Rcp1, a bacterial response regulator, presents a site of mixed chemistry. Aromatic and aliphatic side chains lie beside charged groups and exposed backbone, so a binder has to cover a greasy surface without stranding the polar atoms around it.

Target sequence: MNSSPRRLLVVDDDADEVLFVENAFKGASTPIEIRHADNGEAALAAIRSFNPGLILLDLNMPGMDGRDVLRAIKGNDETCGYATVIFSSSEQRADIDACYRDNANAYVVKPRSSEGYRVLAENITRFWFETARL

Starting minibinder, 63 residues: SKRYKFKAIYIKDGEEVPMYFYTPSPGLTLDELFAPVEEFVKEYLISQGISPDKLLKIEVEQI

Predicted complex (target, then binder):
């Protein structure tokens, strides 16, 4: 009934990485609101306060790593419905398979170039936010 | 509402690589979702420096 909110939660402890992601999404054809969480505890709190339409979750964070955050989201009846896309530099099949076993909605490998980030941000915006608006 | 699991298979470095999508719950039909999923996968490959011609097939099941 309700369309997906045009809100993106970026969960990543690397401030330079967050800046790249935010800049790439600023260039996308559809404006979206972006919030950043730099650890798992902040991410789980932000899900409740921000009600994101999509969560972009990095695997490699110190402390509560991205797999722990994914399991916390998907293992809780109140949050398991939030679309959660893994955004990781790891291409290891074991990491990919584990995330899908933990019910990730998709696994996206971080591009190696700024052009790749731009293409990916537009791609994510069109599929995850604009599809819900059609 | 209906949900779908898509399995896209593409070639990277001579190997078949699966990519899965569990769609959000927007209430779209399979006919409405297939082309957007195909487009997402092809543009994802481009973002990775992989030719979109490397996409071999997309399988779908309702879950």
């Amino acid at each position: 009934m309700n369309s997906s909110p045009r809100r993106l939660l970026v969960v990543d402890d690397d401030a330079d990485e967050v800046l790249f992601v935010e800049n790439a999404f600023k260039g996308a054809s559809t404006p979206i609101e972006i919030r950043h969480a730099d650890n798992g505890e902040a991410a789980l709190a932000a899900i409740r306060s921000f009600n994101p339409g999509l969560i972009l979750l990095d695997l490699n964070m110190p402390g509560m790593d991205g797999r722990d955050v994914l399991r916390a989201i998907k293992g809780n009846d109140e949050t398991c419905g939030y679309a959660t896309v893994i955004f990781s530099s790891s291409e290891q099949r074991a990491d990919i398979d584990a995330c899908y076993r933990d019910n990730a909605n998709a696994y996206v490998v971080k591009p190696r170039s700024s052009e790749g980030y731009r293409v990916l941000a537009e791609n994510i915006t069109r599929f995850w936010f604009e599809t819900a608006r059609l | 509402s209906k949900r779908y699991k898509f399995k896209a298979i593409y070639i990277k470095d001579g190997e078949e690589v699966p990519m899965y999508f569990y769609t959000p719950s927007p209430g779209l039909t399979l006919d409405e979702l297939f082309a957007p999923v195909e487009e997402f996968v092809k543009e994802y490959l481009i973002s990775q420096g992989i030719s979109p011609d490397k996409l071999l097939k997309i399988e779908v099941e309702q879950i």

All structures and binding outcomes here were computed, and none was measured. Each mutation was made in the parent sequence, the best design up to that point, and was carried forward only if it brought a predicted gain.

## Trial 1: Glu43 to Asn

Glu43, in the binder's helix, lay against target Asn123 and formed a salt bridge with target Arg126. Changing it to Asn was predicted to strengthen binding, and the mutation entered the parent sequence. Asn43 still touched Asn123 but gave up the salt bridge, so the contacts do not explain the gain.

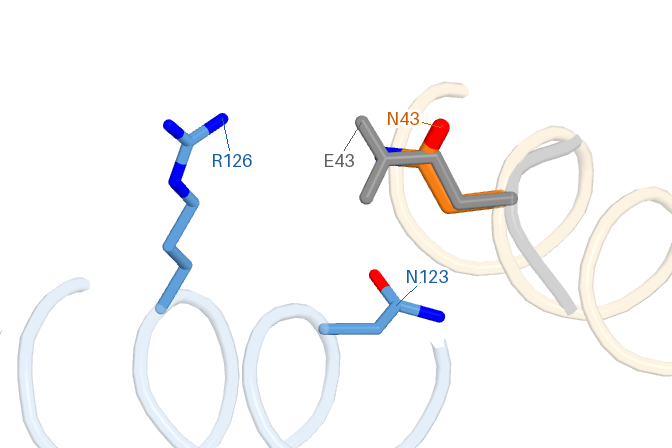
Glu43 to Asn beside target Asn123 and Arg126, with the old side chain in gray, the new one in orange and target residues in blue. The close-ups each come from a single predicted structure, whose polar contacts are dashed; some don't hold up in repeat predictions, and the text doesn't count them.

## Trial 2: Tyr20 to Leu

On the binder's second strand, Tyr20 rested against target Tyr100 and shared a backbone hydrogen bond with it. Leu left predicted binding about the same. Both interactions survived, although binder Tyr22 lost touch with Tyr100, suggesting that position 20 did not need a ring.

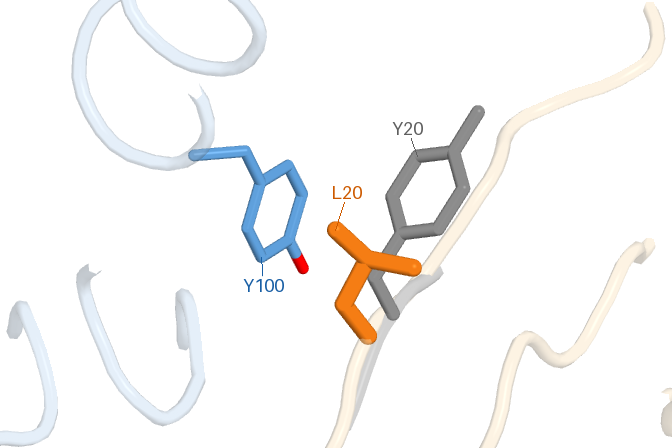
Tyr20 to Leu, with target Tyr100.

## Trial 3: Phe40 to Leu

Phe40, in the binder's helix, sat against target Asn123, Ile124 and Phe127. The mutation to Leu gave a predicted loss. Leu40 kept a backbone hydrogen bond to Asn123 but packed only against Phe127. Binder Thr23 picked up Phe127, while binder Phe21 and Pro24 lost target Phe127 and Trp128, respectively. The smaller side chain probably underfilled this patch.

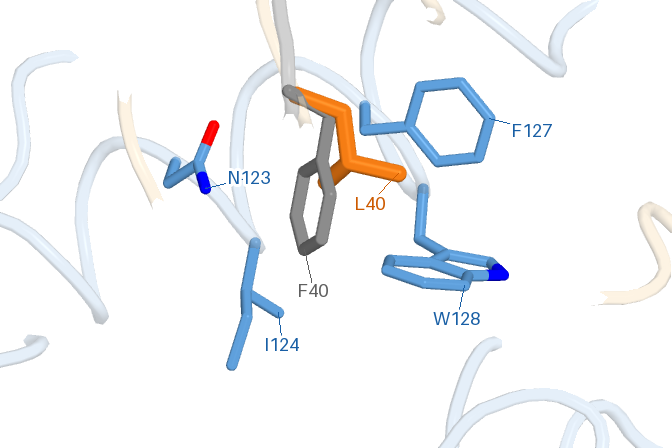
Phe40 to Leu, with target Asn123, Ile124, Phe127 and Trp128.

## Trial 4: Tyr22 to Lys

The binder's strand residue Tyr22 leaned on target Tyr100 and Asn105 and paired its backbone with that of Asn105. Lys produced a predicted gain and was carried forward. It preserved the pairing and replaced the ring's packing with a hydrogen bond to the Tyr100 backbone. Elsewhere, binder Leu28 reached target Ala132, while binder Phe21 and Ser47 lost target Phe127 and Leu120, respectively. A flexible, positively charged donor may suit this polar edge better than a ring.

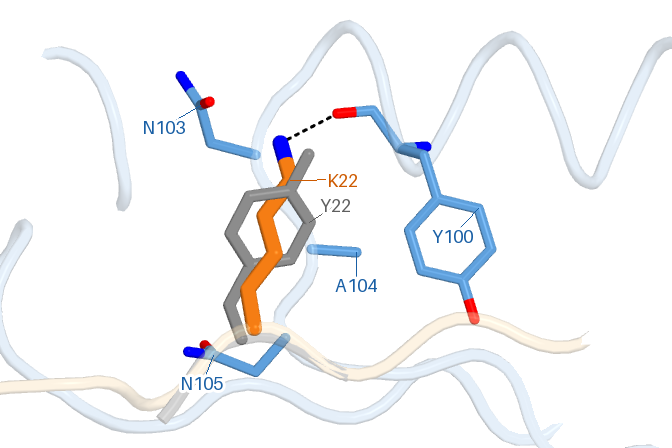
Tyr22 to Lys, with target Tyr100, Asn103, Ala104 and Asn105.

## Trial 5: Lys22 to Arg

Binder Lys22, hydrogen-bonded to target Tyr100 and Asn105, was next changed to Arg. The prediction was essentially unchanged, so Lys stayed. Arg22 kept the Asn105 bonds and traded the Tyr100 bond for contact with target Asn103, while binder Leu28 left target Ala132. Either long, basic side chain seemed acceptable, with or without that particular bond.

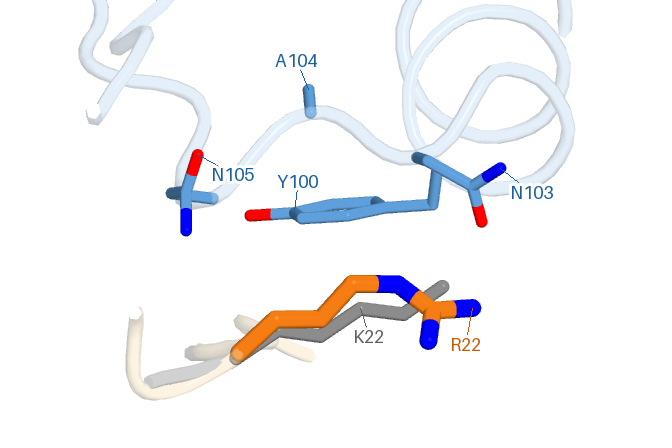
Lys22 to Arg, with target Tyr100, Asn103, Ala104 and Asn105.

## Trial 6: Pro36 to Leu

Pro36, in the binder's helix, touched target Phe127 and Thr131. Leu brought neither a predicted gain nor a loss. It met the same two residues, with a few contacts shifting elsewhere, so its extra bulk apparently found little more to cover.

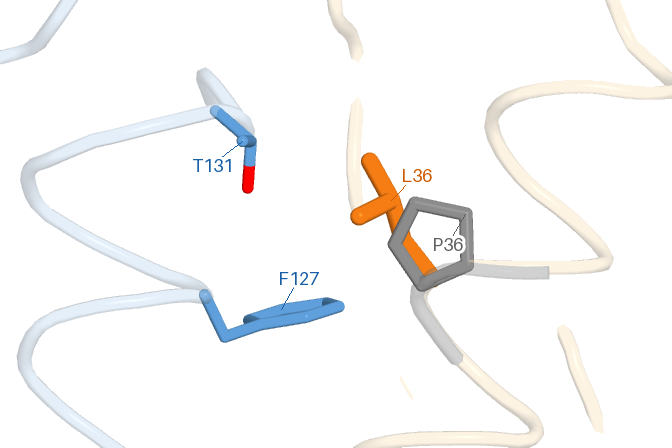
Pro36 to Leu, with target Phe127 and Thr131.

## Trial 7: Tyr44 to Phe

From the binder's helix, Tyr44 packed against target Val108 and hydrogen-bonded to the backbone of target Val109. Removing its hydroxyl was predicted to weaken binding. Phe44 retained the Val108 contact, which binder Phe40 now shared, but the hydrogen bond was gone. That was the likely cost, since a backbone polar group covered by a binder generally needs a partner in place of water.

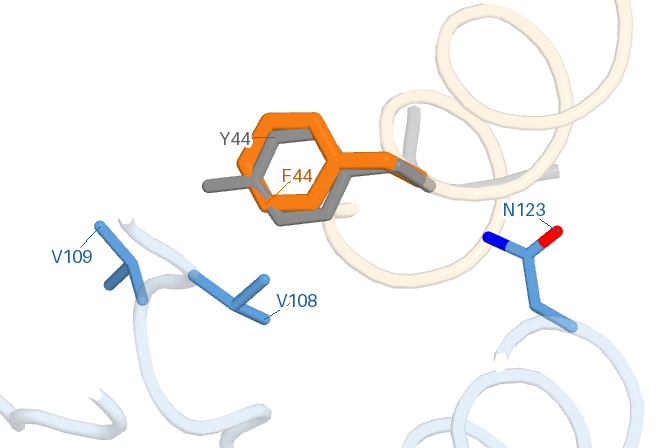
Tyr44 to Phe, with target Val108, Val109 and Asn123.

## Trial 8: Pro36 to Ser

Binder Pro36, still against target Phe127 and Thr131, was replaced by the small, polar Ser. Predicted binding held level. Ser36 touched only Phe127, and the binder's loop residues Pro24 and Leu28 lost some packing. Renewed contacts from binder Phe21 to target Phe127 and binder Ser47 to target Leu120 may have compensated.

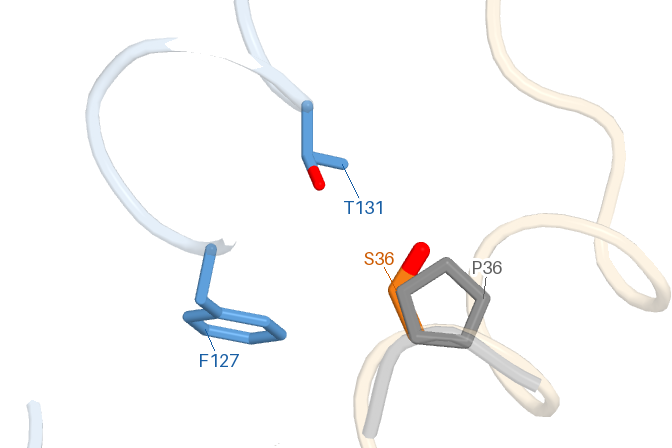
Pro36 to Ser, with target Phe127 and Thr131.

## Trial 9: Phe21 to Ile

In the parent sequence, Phe21 on the second strand contacted target Ala106. Ile was predicted to strengthen binding and was kept. It lay against target Phe127 and Trp128 instead, while binder Leu28 lost target Ala132. The compact, beta-branched side chain, a type well suited to strands, probably fitted this aromatic pair better.

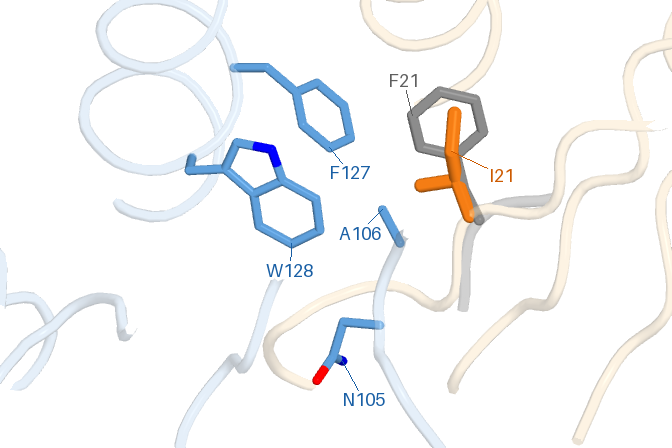
Phe21 to Ile, with target Asn105, Ala106, Phe127 and Trp128.

## Trial 10: Glu16 to Asp

Glu16, on the same binder strand, only grazed target Arg93. Shortening it to Asp had no appreciable predicted effect. Asp16 remained just as marginal, and binder Leu28 lost target Leu134. The position was probably too peripheral for the acid's length to matter.

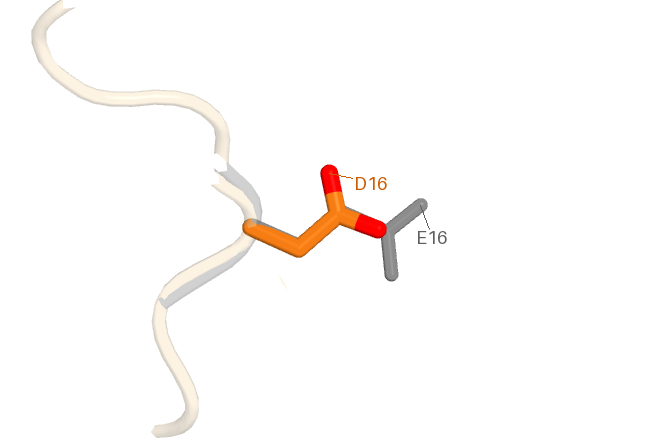
Glu16 to Asp, with no target residue near enough to be drawn.

## Trial 11: Tyr20 to Ile

Binder Tyr20 still had its packing and backbone hydrogen bond with target Tyr100. With Ile in its place, predicted binding was on a par with the parent sequence. Both interactions persisted, though binder Lys22 lost a hydrogen bond to target Asn103. As with Leu, an aliphatic side chain appeared sufficient.

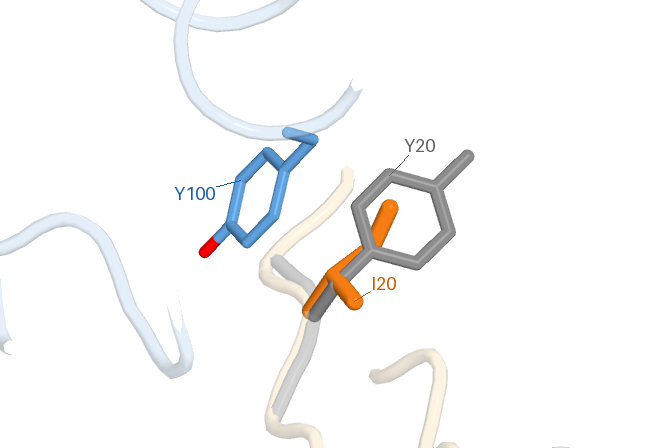
Tyr20 to Ile, with target Tyr100.

## Trial 12: Ser47 to Met

Ser47, in the binder's helix, met Gly116, Val119 and Leu120 on a target helix. The change to Met was predicted to be neutral. Met47 kept these neighbours and extended to target Pro111, while binder Leu28 lost target Leu134. The cost of ordering a flexible side chain may have offset the added contact.

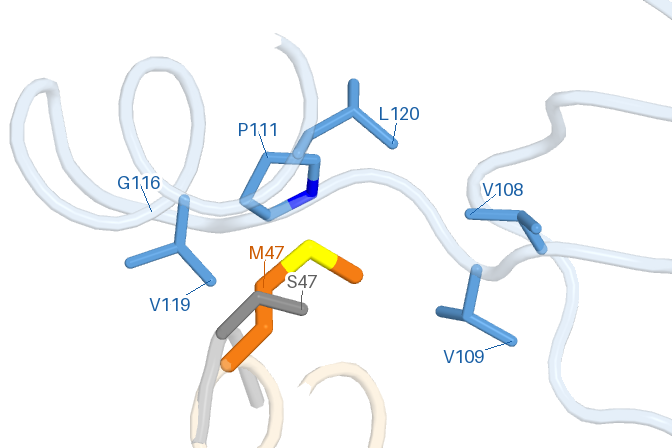
Ser47 to Met, with target Val108, Val109, Pro111, Gly116, Val119 and Leu120.

## Trial 13: Glu39 to Asp

The binder's helix residue Glu39 formed a salt bridge with target Arg126. Asp made no real difference to predicted binding. The shorter acid lost the bridge and merely brushed target Asn123, suggesting that the ion pair contributed little, as is common where water competes for the charges.

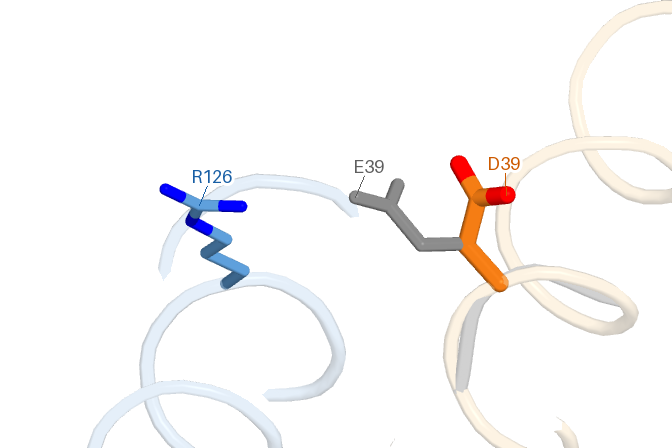
Glu39 to Asp, with target Arg126.

## Trial 14: Pro36 to Lys

This mutation put a charge where binder Pro36 met target Phe127 and Thr131. The prediction stayed about where it was. Lys36 kept both contacts, presumably through its hydrocarbon stem, while binder Pro24 lost target Trp128 and binder Leu28 lost Thr131.

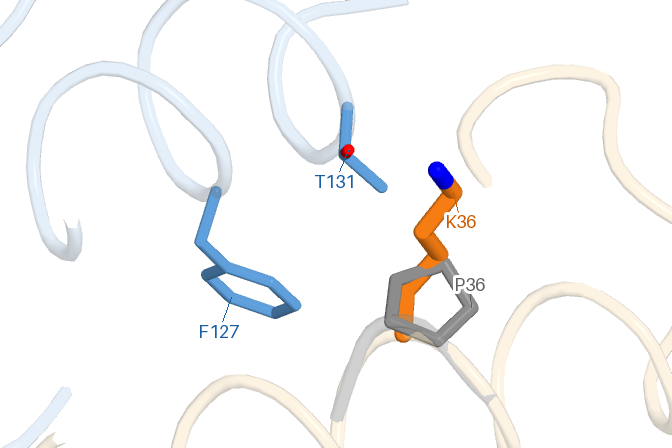
Pro36 to Lys, with target Phe127 and Thr131.

## Trial 15: Pro36 to Leu alongside Ile21

Leu again replaced binder Pro36 at target Phe127 and Thr131, now in a parent sequence carrying Ile21. No clear change in binding was predicted. This time Leu36 touched only Phe127, and the same loop contacts fell away as with Lys. The position seemed tolerant of quite different chemistries.

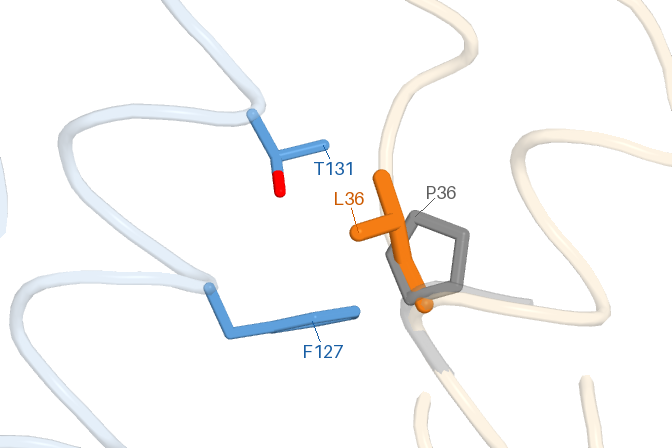
Pro36 to Leu, with target Phe127 and Thr131.

## Trial 16: Pro24 to Ser

Pro24, in a binder loop, nestled against target Ala83 and Trp128. The Ser variant was predicted to bind about as well. Ser24 instead hydrogen-bonded to target Lys74 and Asn105 and touched target Gly81, apparently an even exchange of nonpolar for polar contacts.

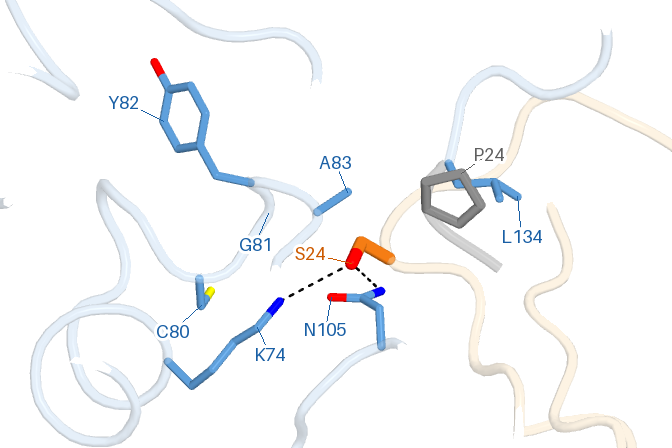
Pro24 to Ser, with the old binder laid onto the new pose and target residues including Lys74, Gly81, Ala83 and Asn105.

## Trial 17: Asn43 to Gln

Binder Asn43 rested on target Asn123. Lengthening it to Gln left predicted binding much as before, and Asn was retained. Gln43 kept that contact, while binder Leu28 lost target Leu134 and binder Glu39 lost its bridge to target Arg126. Either neutral amide seemed to suit the position.

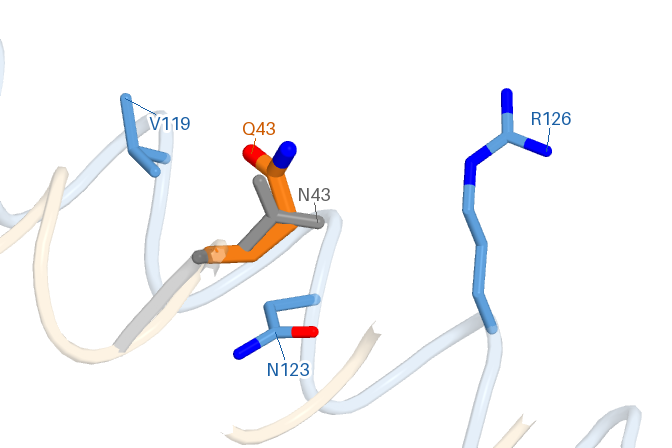
Asn43 to Gln, with target Val119, Asn123 and Arg126.

## The resulting design

The best design of the series combined Glu43 to Asn, Tyr22 to Lys and Phe21 to Ile. It showed a large predicted gain over the start, and its interface was modelled with confidence.

Final sequence: SKRYKFKAIYIKDGEEVPMYIKTPSPGLTLDELFAPVEEFVKNYLISQGISPDKLLKIEVEQI

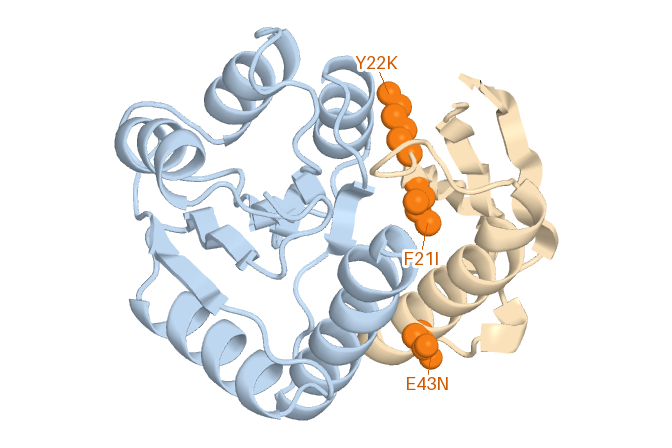
The whole final complex, with the target in pale blue, the binder in pale orange and the side chains that differ from the start as orange spheres.

## What this target wants from a binder

The predictions favored two aromatic anchors on the binder's helix: Phe40 across target Asn123, Ile124 and Phe127, and Tyr44 on target Val108, with its hydroxyl bonded to the target backbone at Val109. At binder position 43, they preferred a neutral amide to Glu, despite the acid's salt bridge.

On the binder's strand, they favored Ile21 against target Phe127 and Trp128, and Lys or Arg at position 22, where the backbone paired with target Asn105. Tyr, Leu and Ile served about equally at binder position 20, against target Tyr100. Binder positions 16, 24, 36, 39 and 47 tolerated the mutations tried without benefiting from them.

The predictions argued against shrinking binder Phe40 to Leu, removing the hydroxyl of binder Tyr44, or keeping the original aromatic rings at positions 21 and 22. Nor was a salt bridge to target Arg126 predicted to strengthen binding.